# A nanobody against a DUF3859 domain-containing protein

The target was a DUF3859 domain-containing protein from Bacteroidia, possibly a single domain of it.

Target sequence: MRRKNPIFKIYSYGEYSRWNRESKEIPKILNFTTTIEAEIGTEFGYVLHIKNGKSENIKYKIEHPPFKNENGEIVPPFEGWEFIRTNDYRFYLGDCIWEPLEDKLGDWELTTYHNGKAVAKKLFKVVKKEN

Starting nanobody: QVQLQESGGGLEQAGDSLRLSCAASGLTLSNYPMGWFRQAPGKEREFVAYIGPGGSYTYYTNSVKGRFTISRDNAKNTVYLQMNSLKPEDTAVYYCARQPRPSYSPFEDYYDYWGQGTQVTVSS

The two are predicted to dock like this:
Amino acid sequence: MRRKNPIFKIYSYGEYSRWNRESKEIPKILNFTTTIEAEIGTEFGYVLHIKNGKSENIKYKIEHPPFKNENGEIVPPFEGWEFIRTNDYRFYLGDCIWEPLEDKLGDWELTTYHNGKAVAKKLFKVVKKEN
Amino acid sequence: QVQLQESGGGLEQAGDSLRLSCAASGLTLSNYPMGWFRQAPGKEREFVAYIGPGGSYTYYTNSVKGRFTISRDNAKNTVYLQMNSLKPEDTAVYYCARQPRPSYSPFEDYYDYWGQGTQVTVSS
């Protein structure tokens, strides 16, 4: 069978329901937005729909505000990879706001790469949820 | 088949040190964040410590900061919790857990594989 080229499309982006590890399902989209009005527990990111990508690898990166670890060092971007198991695959890339809130405010850029090229990118502005 | 196994628990005196280990079989830890949780009798399980895949980010609940250190050895597929200056309130069953997705968040519902737990008891 001739192999088709992978297709990448952002299916949804913004605020999501809390991710439930027991269900293995991706979180439910709640609000399509790139401005995230955050409090502790706010989940945000994007869902990437991947067609014809079985047995491919993707890499991802989460660039975030310059919050620090216990040693006072700026935490580098979060990086990882995902193996694509099917030719109709949904990949959620995101994070959930945790304490302290203040050093998580600002720009978060989420990028997915395939073969060294960005195939999805979204910039979120995380701001404090107003009462 | 697929499991996380904690070890190193025991009975200690207040002020003592103890090192917990969490070894994985049937799954790889190196690309995933890991955490330690604990559950005292009659209480809800609570977050203790988090470590990112590369080990560059760690995060602790306030009650253990400065006393506990989480670390990892990805070559050995193992995560550790060094517990210094133990207190009676550290008495609990300690669990290690793996997050299947990229997240800095320590929230319990972000973890998909859990160990069986190891008992730590600290007497005064």

Residues are numbered sequentially along each chain, not by an antibody scheme. All structures and changes in binding were computed from predicted interfaces, not measured.

The starting design, the first baseline, met the target mainly through its CDR3 loop, which lay across the target's Trp19, Phe78, Asp95, Cys96 and Trp98. CDR2 reached the target's loop residues Phe67, Val75 and Pro76, while CDR1 touched its Phe78 and Trp81.

## Asn31 to Arg, Tyr59 to Leu, Phe107 to Gly

In CDR1, Asn31 lay against the target's Trp81 and hydrogen-bonded to its backbone. Tyr59 in CDR2 rested on target Trp98, and Phe107 in CDR3 covered target Arg18, Ile40, Gly41, Cys96 and Trp98.

The mutant came out behind in the prediction and could not be placed reliably. Losing two aromatic rings may have cost packing, but the edits cannot be judged separately.

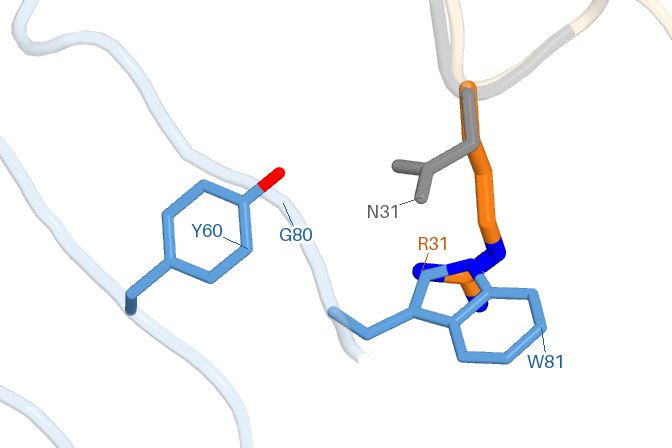
Asn31 to Arg, laid onto the baseline pose near target Tyr60, Gly80 and Trp81, with the old side chain gray, the new one orange and target residues blue. The close-ups each come from a single predicted structure, whose polar contacts are dashed; the text follows the consensus of the predictions, so the two can differ.

## Tyr110 to Arg

Tyr110 in CDR3 touched the target's Trp19 and Cys96 and hydrogen-bonded to its Glu43.

This mutant was superior by the score and became the baseline. Arginine kept the Cys96 contact and formed a salt bridge with Glu43. That charge pairing probably outweighed the nearby positive charge of target Arg18 and the loss of a few contacts, including those with target His64 and Phe78 made by binder Tyr104 and Pro53.

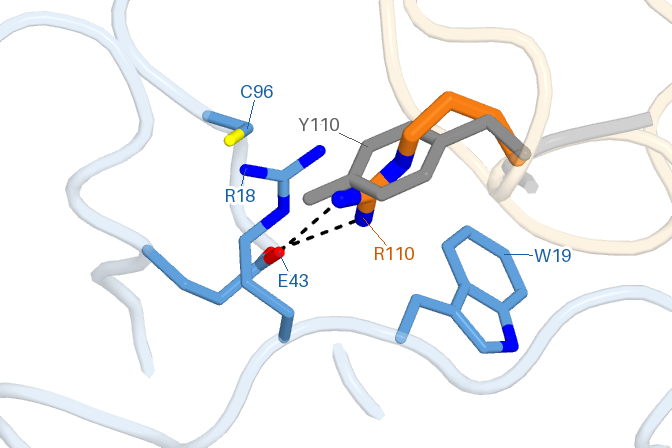
Tyr110 to Arg, with target Arg18, Trp19, Glu43 and Cys96.

## Glu108 to Trp

Glu108 in CDR3 lay against the target's Arg21 and formed a salt bridge with it.

The prediction was essentially unchanged, and the baseline stayed. Tryptophan only grazed Arg21, while binder Pro33 and Pro53 gained contact with target Phe78. Either the salt bridge contributed little or gains elsewhere offset its loss.

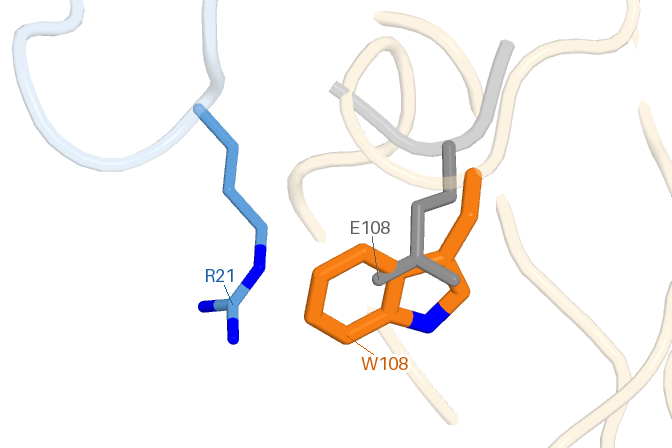
Glu108 to Trp, with target Arg21.

## Arg101 to Lys, Pro102 to Ser, Tyr111 to Gly

Within CDR3, Arg101 rested on the target's Trp19, and Pro102 on its strand residues Tyr60, Phe91 and Leu93. Tyr111 merely brushed target Arg21 and Glu22.

The mutant was expected to be a much weaker binder, and its pose was uncertain. Removing a proline and adding a glycine may have loosened the loop, though no single edit can be blamed.

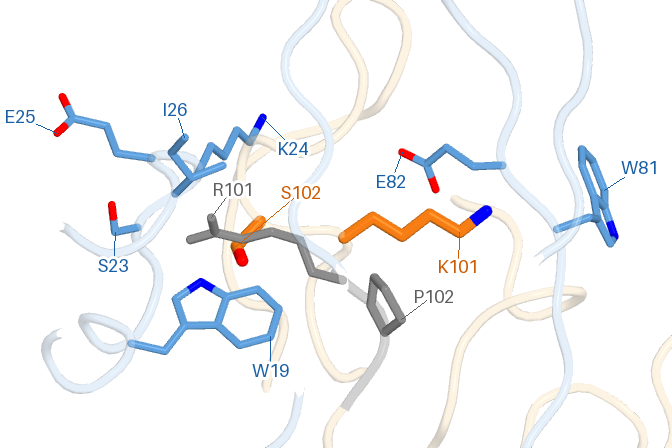
Arg101 to Lys and Pro102 to Ser, laid onto the baseline pose near target Trp19, Lys24, Glu25 and Trp81.

## Phe107 to Leu

The ring of Phe107 spanned the target's Arg18, Ile40, Gly41, Cys96, Ile97 and Trp98.

The score barely distinguished this mutant from the baseline, which was retained. Leucine kept only the Trp98 contact, and binder Ser105 lost a hydrogen bond to target Asp95, while packing on target Phe78 and His64 increased. A smaller hydrophobic group apparently sufficed in this setting.

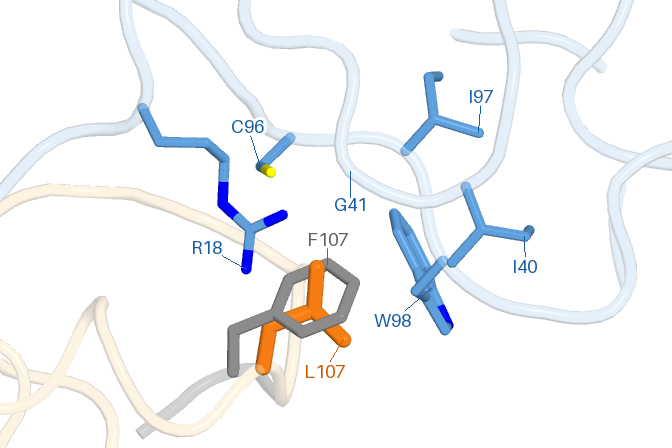
Phe107 to Leu, with target Arg18, Ile40, Cys96 and Trp98.

## Pro106 to Val

Pro106 in CDR3 sat against the target's Trp98.

The valine mutant was inferior by the score, with no dependable pose. Valine is also small and nonpolar, so the likely loss was proline's ring, which restrains the backbone and fits well against aromatic faces.

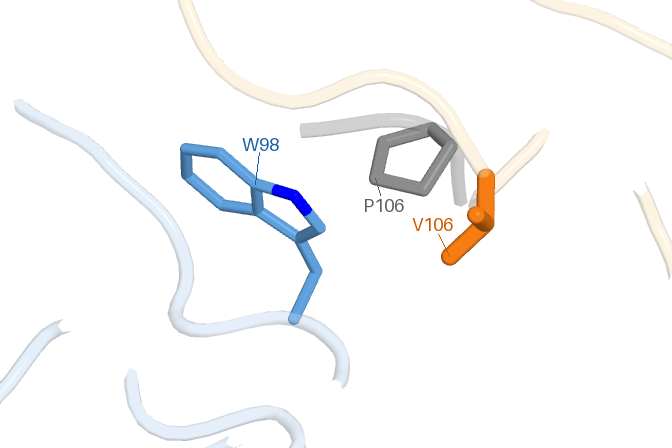
Pro106 to Val, with target Trp98.

## Ser105 to Arg

Ser105 in CDR3 hydrogen-bonded to the target's Asp95 through both side chain and backbone. It also touched target Cys96 and bonded to its backbone.

Arginine came out behind in the prediction, and the binder's placement was unclear. Despite the acid nearby, so long a side chain probably could not fit where serine lay close to the target strand.

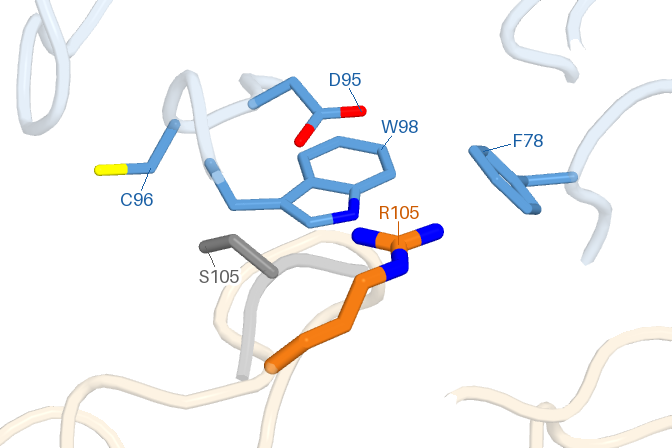
Ser105 to Arg, with target Phe78, Asp95, Cys96 and Trp98.

## Ser103 to Asp

Ser103, also in CDR3, hydrogen-bonded to the target's Asp95.

A weaker binder was predicted, without a trustworthy pose. Aspartate is larger than serine and lacks its hydroxyl donor, and it would presumably have set one negative charge against another.

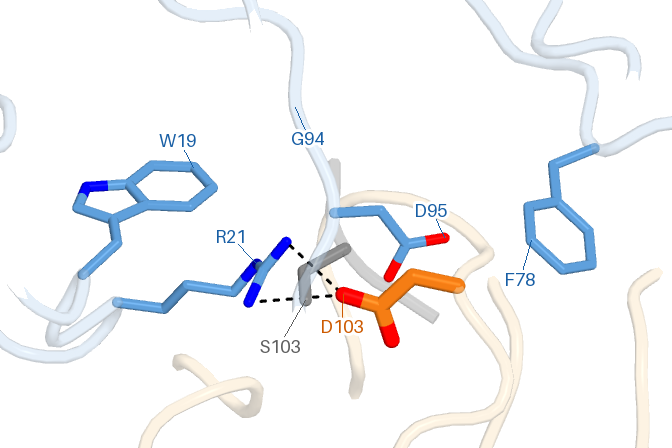
Ser103 to Asp, with target Phe78, Gly94 and Asp95.

## Tyr57 to Ser, Pro102 to Tyr, Asp109 to Glu

Tyr57 in CDR2 leaned on the target's Val75 and Phe78. In CDR3, Pro102 met target Tyr60, Phe91 and Leu93, and Asp109 formed a salt bridge with target Arg18.

This combination fell far behind in the prediction and yielded no reliable pose. Lost packing at 57, crowding at 102 or altered salt-bridge geometry at 109 could each have contributed.

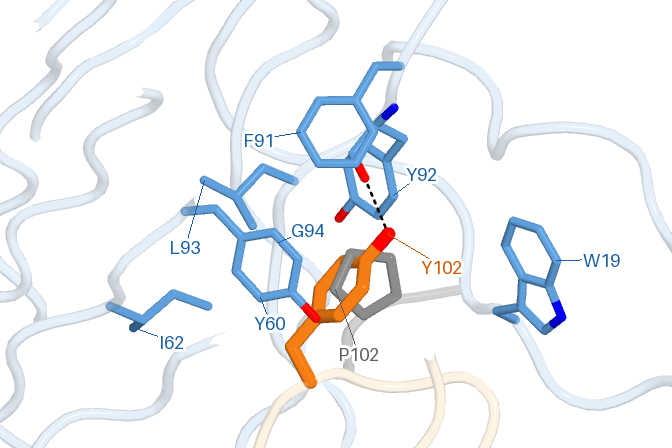
Pro102 to Tyr, with target Tyr60, Ile62, Phe91 and Leu93.

## Asn31 to Tyr

Asn31 touched the target's Trp81 and hydrogen-bonded to its backbone.

By the score, the tyrosine mutant was inferior, and its pose was unresolved. A bulky ring may have suited this spot less well than a compact amide able to reach the target backbone.

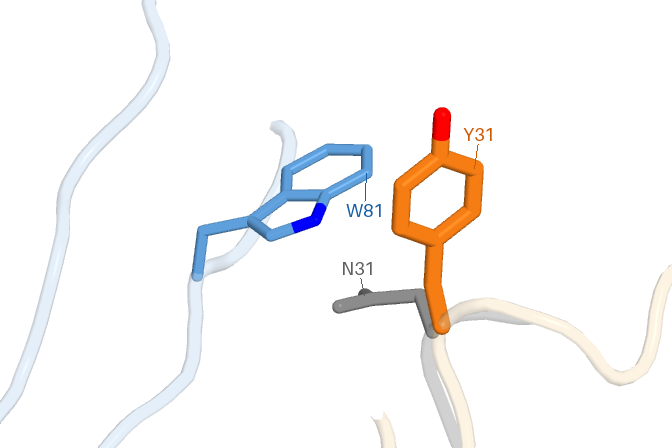
Asn31 to Tyr, laid onto the baseline pose beside target Trp81.

## Pro102 to Val, Pro106 to Leu, Arg110 to Leu

Pro102 contacted the target's Tyr60, Phe91 and Leu93, and Pro106 its Trp98. Arg110 paired with target Glu43, touched Cys96 and lay near Arg18.

The mutant was expected to bind more weakly and could not be positioned with confidence. It gave up two backbone restraints and a salt bridge, any of which might account for the result.

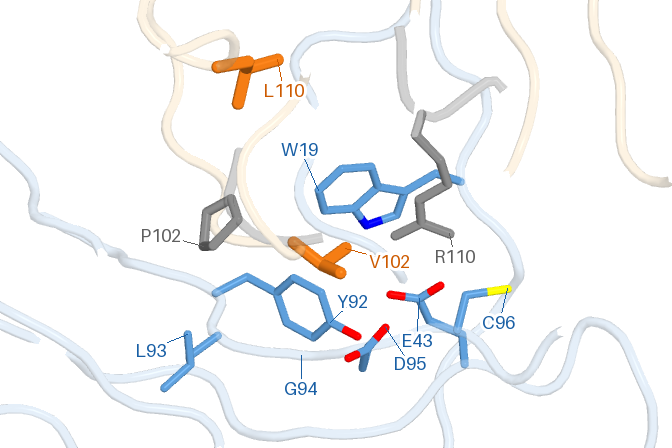
Pro102 to Val and Arg110 to Leu, with target Glu43, Leu93, Asp95 and Cys96.

## Ser56 to Asp, Gln99 to Lys, Arg101 to Phe

Ser56 in CDR2 only grazed the target's Pro76. In CDR3, Gln99 had no lasting target contact, and Arg101 rested on target Trp19.

The mutant came out far ahead in the prediction, and all three edits entered the baseline. Phe101 lay against target Trp19 and Tyr92, while neither Asp56 nor Lys99 held a steady contact. The pose shifted: binder Tyr59 left target Trp98 for Asn69 and Glu70, and binder Tyr57 gained contact with target Pro76.

A phenyl ring plausibly suited the two aromatic neighbours. However, the other edits could have acted indirectly, so the gain belongs to the set.

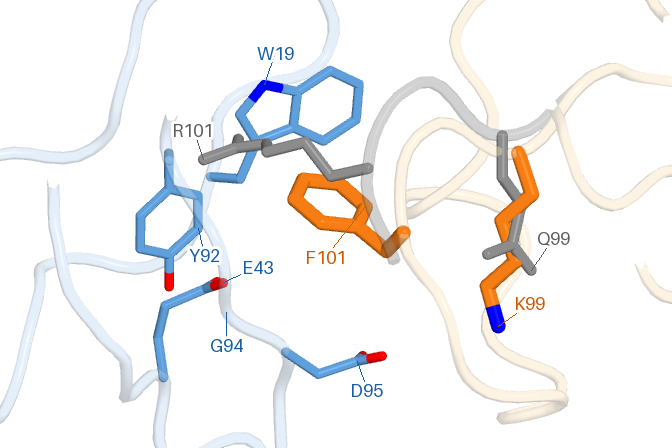
Arg101 to Phe and Gln99 to Lys, with the old binder laid onto the new pose near target Trp19, Glu43, Tyr92 and Asp95.

## Tyr57 to Phe

Tyr57 now hydrogen-bonded to the target's Asn69 and lay against its Val75 and Pro76.

The predicted binding was about the same, so tyrosine stayed. Phenylalanine preserved the packing but lost the hydrogen bond, and binder Tyr59 lost its bond to target Glu70. The hydroxyl therefore seemed dispensable as long as the ring remained.

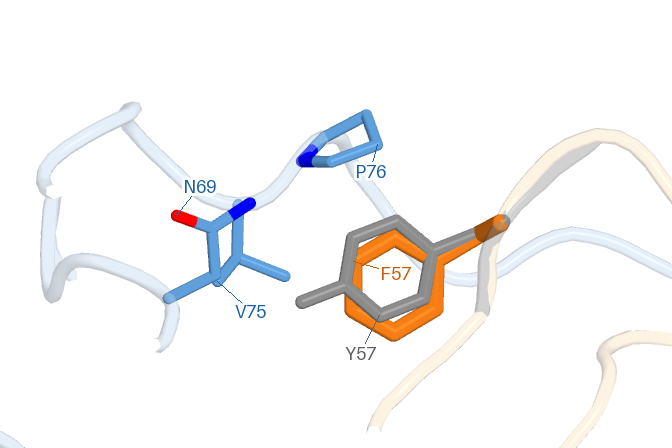
Tyr57 to Phe, with target Asn69, Val75 and Pro76.

## Asn31 to Thr, Asp109 to Tyr, Arg110 to Trp

Asn31 touched the target's Trp81. Asp109 paired with target Arg18 and lay against Arg21, while Arg110, close to Arg18 and Cys96, bridged to target Glu43 and Asp95.

The mutant was greatly inferior by the score and had no credible pose. Replacing two complementary charges with large rings is a plausible cause, although the edit at 31 may have shared in the loss.

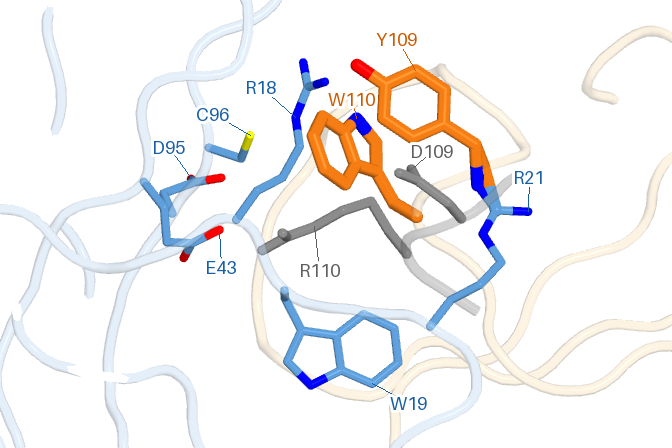
Arg110 to Trp and Asp109 to Tyr, with target Arg18, Arg21, Glu43 and Asp95.

## Gly52 to Asn, Phe101 to Arg, Phe107 to Leu

Gly52 in CDR2 made no persistent target contact. Phe101 met the target's Trp19 and Tyr92, and Phe107 its Ile40, Cys96 and Trp98.

The prediction put this mutant far behind. Asn52 found no steady partner, and Leu107 only skimmed target Arg18 and Cys96. Arg101 still touched Trp19 and Tyr92, and it also reached target Pro27 and the Glu25 backbone, so its contacts alone do not explain the drop.

Because leucine at 107 had been tolerated earlier, the result fits a preference for phenylalanine at 101. Neither Asn52 nor a greater need for Phe107 in the shifted pose can be excluded.

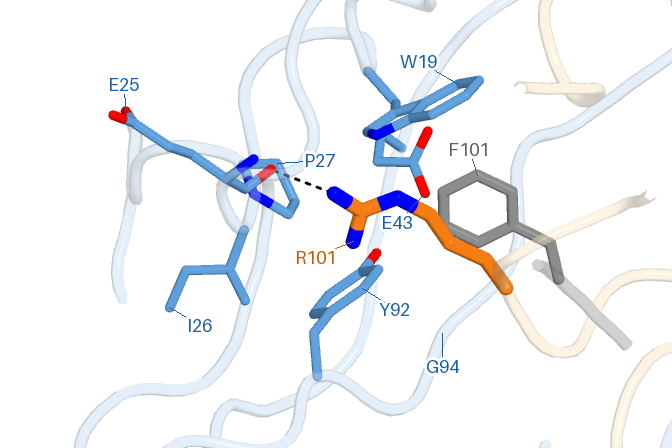
Phe101 to Arg, with target Trp19, Glu25, Pro27 and Tyr92.

## Ser103 to Asn

Ser103 nestled against the target's Phe78 and Trp98 and bonded to its Asp95 through both side chain and backbone.

The asparagine mutant was expected to be a far weaker binder. It touched Asp95 without either hydrogen bond, and binder Tyr57 and Tyr104 lost contact with target Val75 and Phe67, respectively. Since aspartate had also fared poorly, the site probably favored serine's size and hydroxyl, beyond simply disfavoring negative charge.

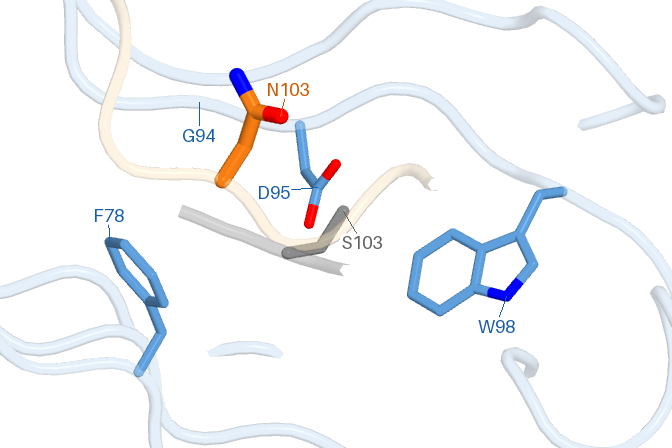
Ser103 to Asn, with target Phe78, Gly94, Asp95 and Trp98.

## The best design and what the target favors

The best design carried Ser56 to Asp, Gln99 to Lys, Arg101 to Phe and Tyr110 to Arg. It came out far ahead of the start in the prediction, with a confidently modelled interface.

Its sequence: QVQLQESGGGLEQAGDSLRLSCAASGLTLSNYPMGWFRQAPGKEREFVAYIGPGGDYTYYTNSVKGRFTISRDNAKNTVYLQMNSLKPEDTAVYYCARKPFPSYSPFEDRYDYWGQGTQVTVSS

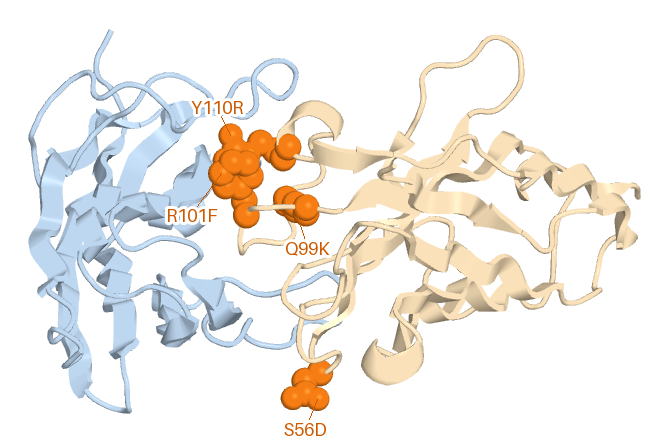
The whole final complex, with the target pale blue, the binder pale orange and side chains that differ from the start as orange spheres.

The predictions favor a CDR3 that places small residues along the target's Asp95 strand and rings against the surrounding aromatics. Binder position 103 preferred serine, bonded to Asp95. Position 105 preferred serine to arginine, and 106 preferred proline to valine against target Trp98. Pro102 and Tyr104 supplied broad packing around target Phe78, though the first was changed only in combinations and the second never. Phe101 against target Trp19 and Tyr92 was favored in company with Asp56 and Lys99.

The predictions also favor matched charges, with binder Arg110 facing target Glu43 and Asp95. The neighbouring salt bridge from Asp109 to target Arg18 appears worth keeping, but was not tested alone. Binder position 57 accepted either tyrosine or phenylalanine, 108 tolerated tryptophan, and 107 tolerated leucine in the earlier pose.

The changes to avoid, by these predictions, are larger side chains at 103 and 105, tyrosine at 31, and loss of the CDR3 prolines at 102 and 106 or the charges at 109 and 110.